# Working through the HC and LC loops of an antibody Fv against an FMN-binding protein

The target is a bacterial pyridoxamine 5'-phosphate oxidase-related, FMN-binding protein (the sequence may be one domain of it): MNEVFSILQQNPVVGFATVDEHGNPQARAFQVMLIEDGKIYFCTGSGKCVYQQIQTHPYVAFTVTSPQYVSVRVEGTTQFVDDLALKERILEKNPTVKAIYQSADNPVFKIFYLEHGKAEIFDLSTLPPKRQNFTF

The starting binder, with HC (VH) and LC (VL) each numbered sequentially: VH: QVQLQQPGTELVNPGASLKMSCKTSGYTFTYYYIHWVKQTPGQGLEWIGAILAKHGETSYSQKFKGKATLTTDTSSSTAYMQLSSLTSEDSAVYYCARLYYNSFKYWGQGTSVTVSS VL: QIVLTQSPSSLAVSVGEKVTLSCKSSQSLDTGIDGDILLAWYQQKSGRSPKLLLHWASTRASGVPDRFTGSGSGTDFTLTISSVKAEDLAVYYCQQSLELTATFGGGTKLEIK

Computed backbone of the complex, before any changes:
Amino acid sequence: MNEVFSILQQNPVVGFATVDEHGNPQARAFQVMLIEDGKIYFCTGSGKCVYQQIQTHPYVAFTVTSPQYVSVRVEGTTQFVDDLALKERILEKNPTVKAIYQSADNPVFKIFYLEHGKAEIFDLSTLPPKRQNFTF
Amino acid sequence: QVQLQQPGTELVNPGASLKMSCKTSGYTFTYYYIHWVKQTPGQGLEWIGAILAKHGETSYSQKFKGKATLTTDTSSSTAYMQLSSLTSEDSAVYYCARLYYNSFKYWGQGTSVTVSS
Amino acid sequence: QIVLTQSPSSLAVSVGEKVTLSCKSSQSLDTGIDGDILLAWYQQKSGRSPKLLLHWASTRASGVPDRFTGSGSGTDFTLTISSVKAEDLAVYYCQQSLELTATFGGGTKLEIK
């Protein structure tokens, strides 16, 4: 899993997939805010469609491919957390998140993480390509 | 309802200082920045700065550093902007505003400042 | 420092005409944080405060008529009024908030012939 985390830290903007109320796939770009204690953290706003989608269907997937064609896929169950100190750290580290949500107390500012699931690294930068699978 | 209330008109002498208010209601004052925006005829909208009442954290446009000072009074849910060393170039309408996510959804009615010669 | 350039600076149109206003940013306003595009549009009528029309480039604020539409991504954005009404006489501003420091475009004045 450390190799997965390293790739996500270097390529933090991922394609993030959810399921809507009709069972249809939805996707958008999300940024990994931080990785700590085996948890991969993201943020969003409670007034957005994606928040409702994750609340209703907490199993999600995301992927990113580096410029060197090393791809990471992750799937797992999300959990929201109301941790004021963690929100403050995310705001301090991310000026754009700070510009949007302003303070850790903002009631629309939500953070969530994945801790358990499955991950895959598919490395097309070598010949033959390499594939590694993880359960976490 | 979120509301921001500002005094309508201020007449001031050159060289003086002016402190204007933005009284808020309808939300938790300490959770959001109050932003300040200057508008002169023909010049459009200029961002001055913002203050977060929880800790008095401020951010200023480079142009307005030394000109504007932002403060708050959390007991009255009121934000203040003080303009120093007034000149005719400071004659403008000054708005306070609050974001909804990344956009200014809530505006005061504006304070019209006239610096007389 | 993000610079927003609006064009035209002014225009005059008849009631019922289609109007397209441009806003160009000196850098991309796309964000990866949660998929949002950090551009907003405002309408300001004479003697009034600005009114939010669109946020996230294309999402109408509550109560804004369907004739107002926004489009664009990256650095190039447009506001379209599909059929201008007399009450649309105003100055229109774009605004970015990629950082806490917000900037506005210079505005476009819309006049009715």

None of this was measured at the bench: the structures are models, and changes in binding were judged by how a structure predictor rated the interface.

## CDR-H1 and CDR-H2, with CDR-L1

After HC Tyr32 to Arg, HC His35 to Tyr and LC Ile33 to Thr, the binder was predicted to show a large loss in affinity relative to the current lead, here the starting design. HC Tyr32 had packed against target Gln102 and Asn106, while LC Ile33 paired backbone to backbone with target Gln31 and rested on Thr96 and Val97. The variant's modelled pose was too uncertain to read new contacts from, so the contacts don't say which mutation hurt. The lead stood.

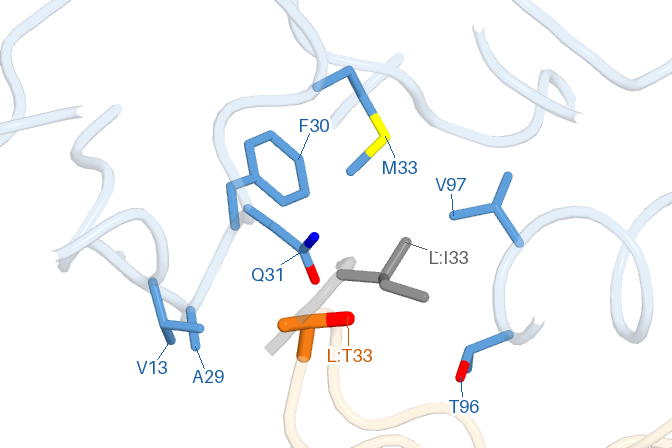
LC Ile33 to Thr near target Gln31, Thr96 and Val97, with the old side chain gray, the new one orange and target residues blue. Here and below, any dashes link polar atoms that lie close in one sampled model; the text goes by what most predictions agree on, which may be fewer bonds.

Next came HC Glu57 to Met and LC Asp34 to Ser, and the predicted direction for binding was steeply downward. HC Glu57 had formed a salt bridge with target Lys98, and LC Asp34 one with target Lys48, plus a hydrogen bond to target Tyr101. Neither replacement carries a charge, so losing both attractions to lysine probably contributed, though the new pose wasn't reliable enough to check. Both mutations were dropped.

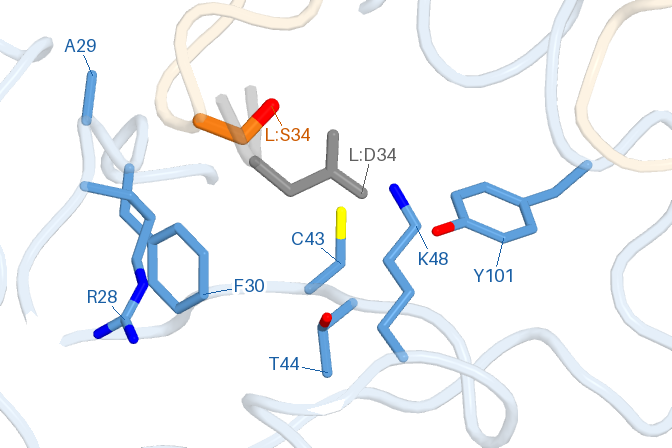
LC Asp34 to Ser, laid onto the earlier design's pose, near target Lys48, Phe30 and Tyr101.

Against the current lead, HC Tyr31 to Ser with HC Tyr33 to Phe was a likely win on binding. Ser31 kept its backbone hydrogen bond to target Ser103 and exchanged Tyr's packing on Asp105 for a hydrogen bond. Phe33 kept its backbone bond to target Gln102 and its packing there, and added packing on Lys98. A small polar residue beside an acid is a plausible reason, but the two changes weren't separated. Both were carried forward.

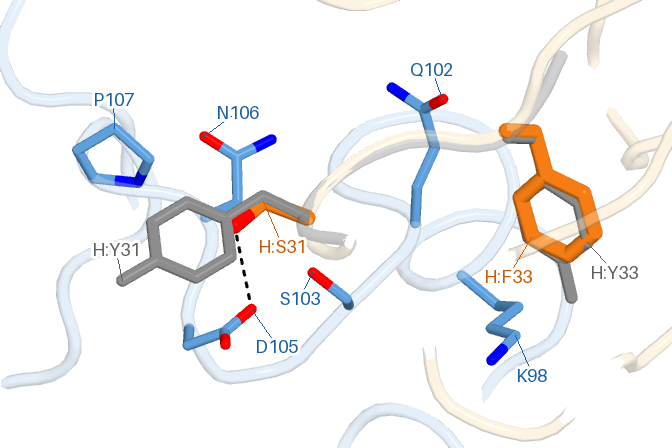
HC Tyr31 to Ser and HC Tyr33 to Phe near target Lys98, Gln102, Ser103 and Asp105.

After HC Leu52 to Tyr and LC Asp36 to Ser, the binder was predicted to show a large loss in affinity relative to the current lead. HC Leu52 had packed on target Ser103, and LC Asp36 had held a salt bridge with target Lys48. Ser can't replace that charge, which may be part of the problem. The model offered no dependable pose for the variant, so the share owed to Tyr52 is unknown. The lead was unchanged.

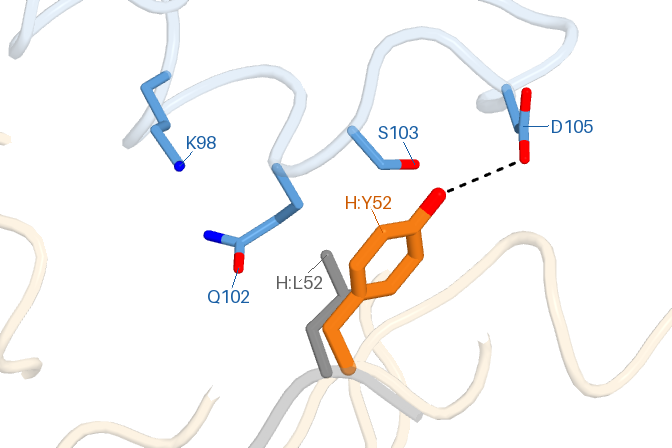
HC Leu52 to Tyr near target Ser103, Gln102 and Asp105.

## CDR-H1 and CDR-L1, with CDR-L3

For HC Ser31 to Asp with LC Leu100 to Phe, the predicted direction was flat: no real change in binding. Asp31 kept the backbone bond to target Ser103 but put a negative charge close to target Asp105, where Ser31 had made a hydrogen bond. LC Phe100 gained packing on target Lys98, Ala99 and Gln102, while HC Phe33 lost its packing on Lys98 and its backbone bond to Gln102. The gains and losses may have cancelled. The lead kept Ser31 and Leu100.

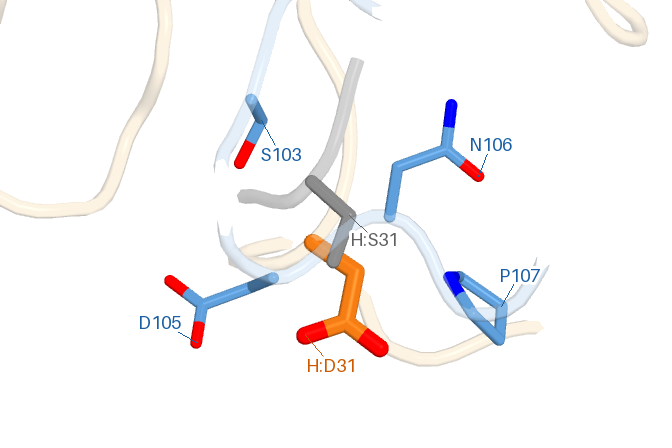
HC Ser31 to Asp near target Ser103, Asp105 and Asn106.

Against the current lead, LC Ile33 to Thr with LC Leu98 to Glu was a likely loser on binding, by a wide margin. Thr33 still paired with target Gln31 and packed on Thr96 and Val97, even reaching Met33. LC Leu98, though, had made a backbone hydrogen bond to target Thr96, and Glu98 held no stable contact at all. That lost anchor is the likelier culprit, but the pair wasn't split. Neither mutation was kept.

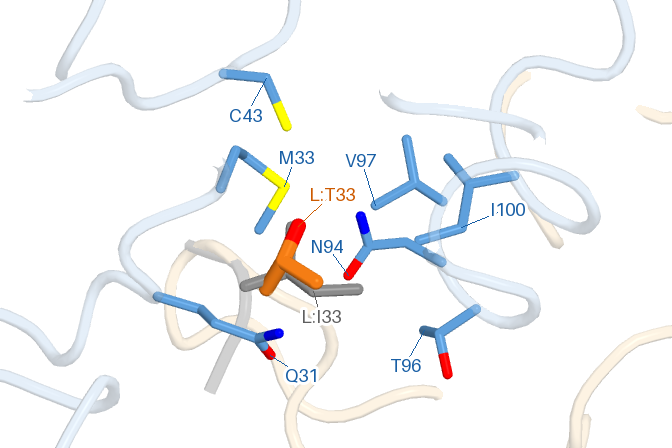
LC Ile33 to Thr near target Gln31, Met33, Thr96 and Val97.

## CDR-L2

After LC Thr59 to Glu, the binder was predicted to show parity in affinity with the current lead. Thr59 had no lasting contact with the target, and neither did Glu59. With nothing nearby to attract or repel the new negative charge, a flat result is what one would expect. The lead stayed as it was, with Thr59.

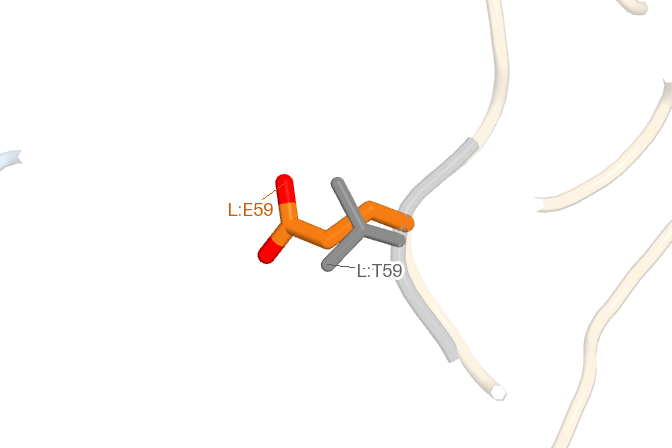
LC Thr59 to Glu, with no target residue close enough to be drawn.

## CDR-L1 along the target's Arg28 to Gln31 strand

For LC Gly35 to Ser, tested alone, the predicted direction was downward. Gly35 paired backbone to backbone with target Ala29. Ser35 kept that pairing, and its side chain added a hydrogen bond to Ala29's backbone. Over on the heavy chain, Ser31 lost its hydrogen bond to target Asp105, and Tyr32 lost its contacts with Asn106. Those distant losses may outweigh the local gain, though the contacts don't show why they happened. Gly35 stayed in the lead.

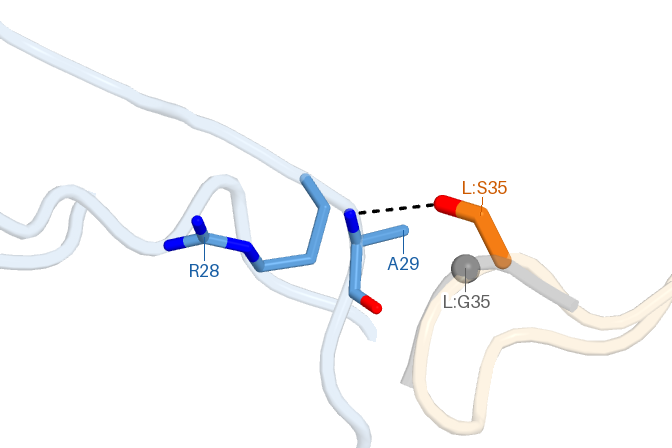
LC Gly35 to Ser near target Arg28 and Ala29.

Against the current lead, LC Gly32 to Tyr with LC Gly35 to Trp was a likely tie on binding. Tyr32 packed on target Val13 and Ala29 and kept the backbone pairing with Gln31, but not the one with Phe30. Trp35 packed on Arg28 and Ala29 at the cost of its backbone pairing with Ala29. New aromatic packing perhaps paid for the lost hydrogen bonds. The lead kept both glycines.

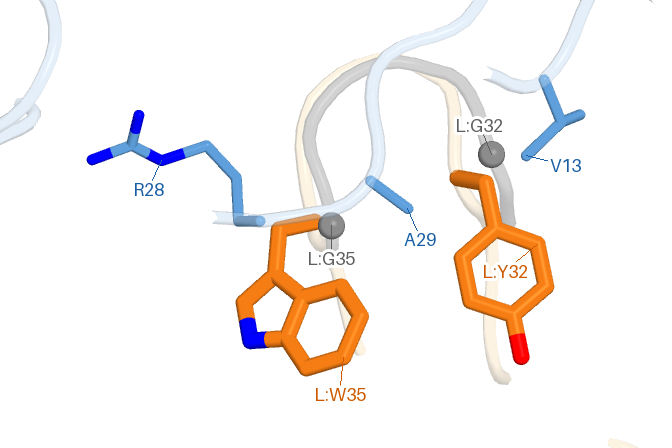
LC Gly32 to Tyr and LC Gly35 to Trp near target Val13, Arg28 and Ala29.

After LC Asp30 to Phe, the binder was predicted to show a gain in affinity over the current lead. Asp30 had no steady partner on the target, whereas Phe30 packed on target Ala29. Swapping an idle charge for a nonpolar ring beside a nonpolar residue is a reasonable explanation, and this was the only mutation made. Phe30 joined the lead.

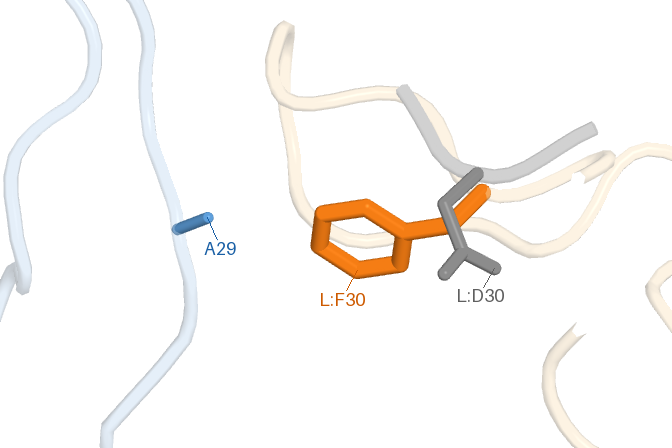
LC Asp30 to Phe near target Ala29.

For LC Gly35 to Val, again a single mutation, the predicted direction was downward. Val35 kept the backbone pairing with target Ala29 and packed on Arg28, but LC Phe30 lost its packing on Ala29. The branched side chain may have crowded out that contact. The lead went on with Gly35.

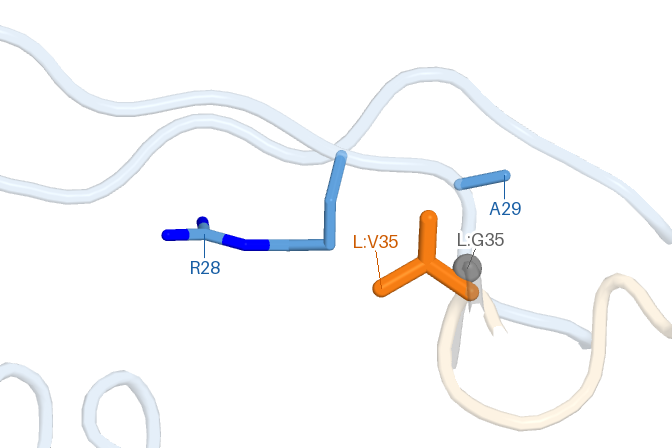
LC Gly35 to Val near target Arg28 and Ala29.

Against the current lead, LC Gly32 to Pro with LC Gly35 to Ser was a likely winner on binding. Pro32 packed on target Val13 and kept its backbone pairing with Gln31. Ser35 packed on Arg28, kept its pairing with Ala29 and again added a side-chain hydrogen bond to Ala29's backbone. Phe30 lost its Ala29 contact here too, so that loss alone doesn't decide the result. Pro32's nonpolar contact with Val13 may have helped, but it was never tested by itself. Both mutations were carried forward.

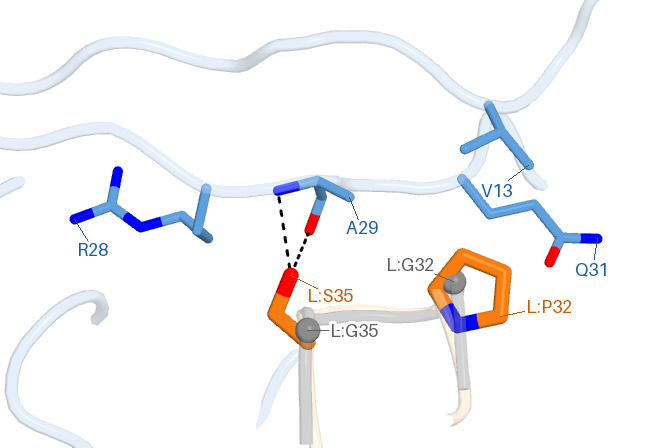
LC Gly32 to Pro and LC Gly35 to Ser near target Val13, Arg28, Ala29 and Gln31.

## CDR-H3, with CDR-L1 and CDR-L3

After HC Leu99 to Tyr and LC Ser35 to Phe, the binder was predicted to show a large loss in affinity relative to the current lead. HC Tyr99 still packed on target Gln102, just as Leu99 had. LC Phe35 packed on Arg28 but lost both of Ser35's hydrogen-bonding links to Ala29. Phe can't make a side-chain hydrogen bond, which may account for some of the drop. Neither mutation was adopted.

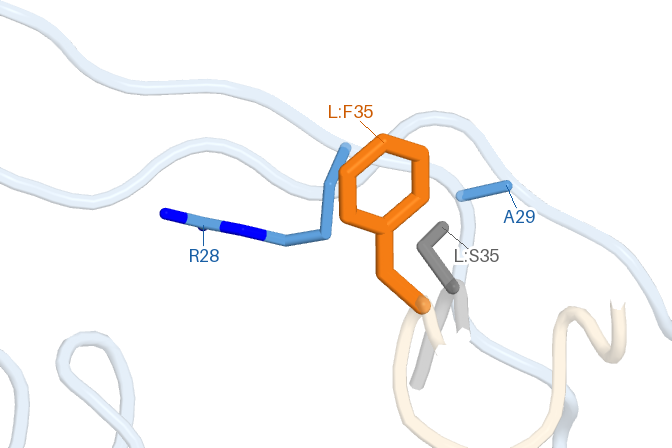
LC Ser35 to Phe near target Arg28 and Ala29.

For HC Leu99 to Ala, LC Ser97 to Asn and LC Glu99 to Lys, made together, the predicted direction was upward. HC Ala99 gave up most of Leu99's contact with target Gln102, but the backbone of HC Tyr101 gained a hydrogen bond to that residue. LC Asn97 stayed at the edge of Ala99, as Ser97 had. LC Lys99 packed on Pro95, perhaps through the nonpolar part of its long side chain. No single mutation can claim the gain, and all three were kept.

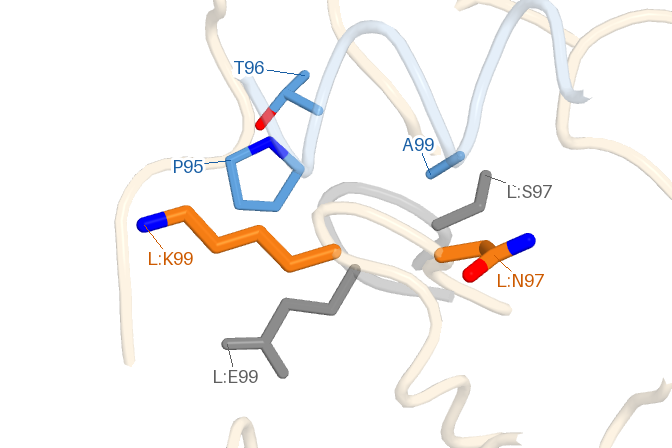
LC Glu99 to Lys and LC Ser97 to Asn near target Pro95, Thr96 and Ala99.

That variant was the overall best, with a large predicted improvement over the starting design: VH: QVQLQQPGTELVNPGASLKMSCKTSGYTFTSYFIHWVKQTPGQGLEWIGAILAKHGETSYSQKFKGKATLTTDTSSSTAYMQLSSLTSEDSAVYYCARAYYNSFKYWGQGTSVTVSS VL: QIVLTQSPSSLAVSVGEKVTLSCKSSQSLFTPIDSDILLAWYQQKSGRSPKLLLHWASTRASGVPDRFTGSGSGTDFTLTISSVKAEDLAVYYCQQNLKLTATFGGGTKLEIK

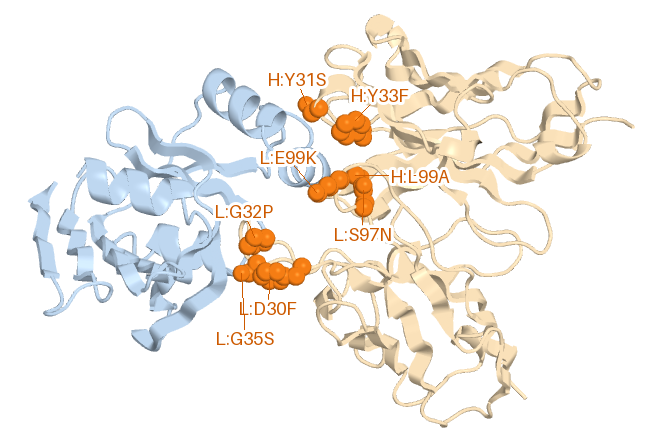
The whole final complex, target pale blue and binder pale orange, with the side chains that differ from the start as orange spheres.

## What this target wants from a binder

The predictions favor acidic side chains facing the target's lysines: HC Glu57 for Lys98, and LC Asp34 and Asp36 for Lys48. Each was replaced only as part of a pair, but every such pair fell sharply. HC Lys54, facing Glu88, was never varied.

In CDR-H1, Ser31 and Phe33 are favored as a pair, and Asp31 offers no evident benefit beside target Asp105. In CDR-L1, Phe30 has the cleanest support, though its Ala29 contact didn't last. Ile33 is the safer choice, since Thr33 appeared only in combinations that lost badly. Pro32 with Ser35 looks good together, yet Ser35 alone looked worse in an earlier lead. Val35 also lost, Phe35 was in a losing pair and Trp35 in a tied one, so bulk at 35 has earned nothing so far.

In CDR-L3, keep Leu98 and avoid Glu there. Lys99 is promising beside Pro95, but its gain is shared with LC Asn97 and HC Ala99.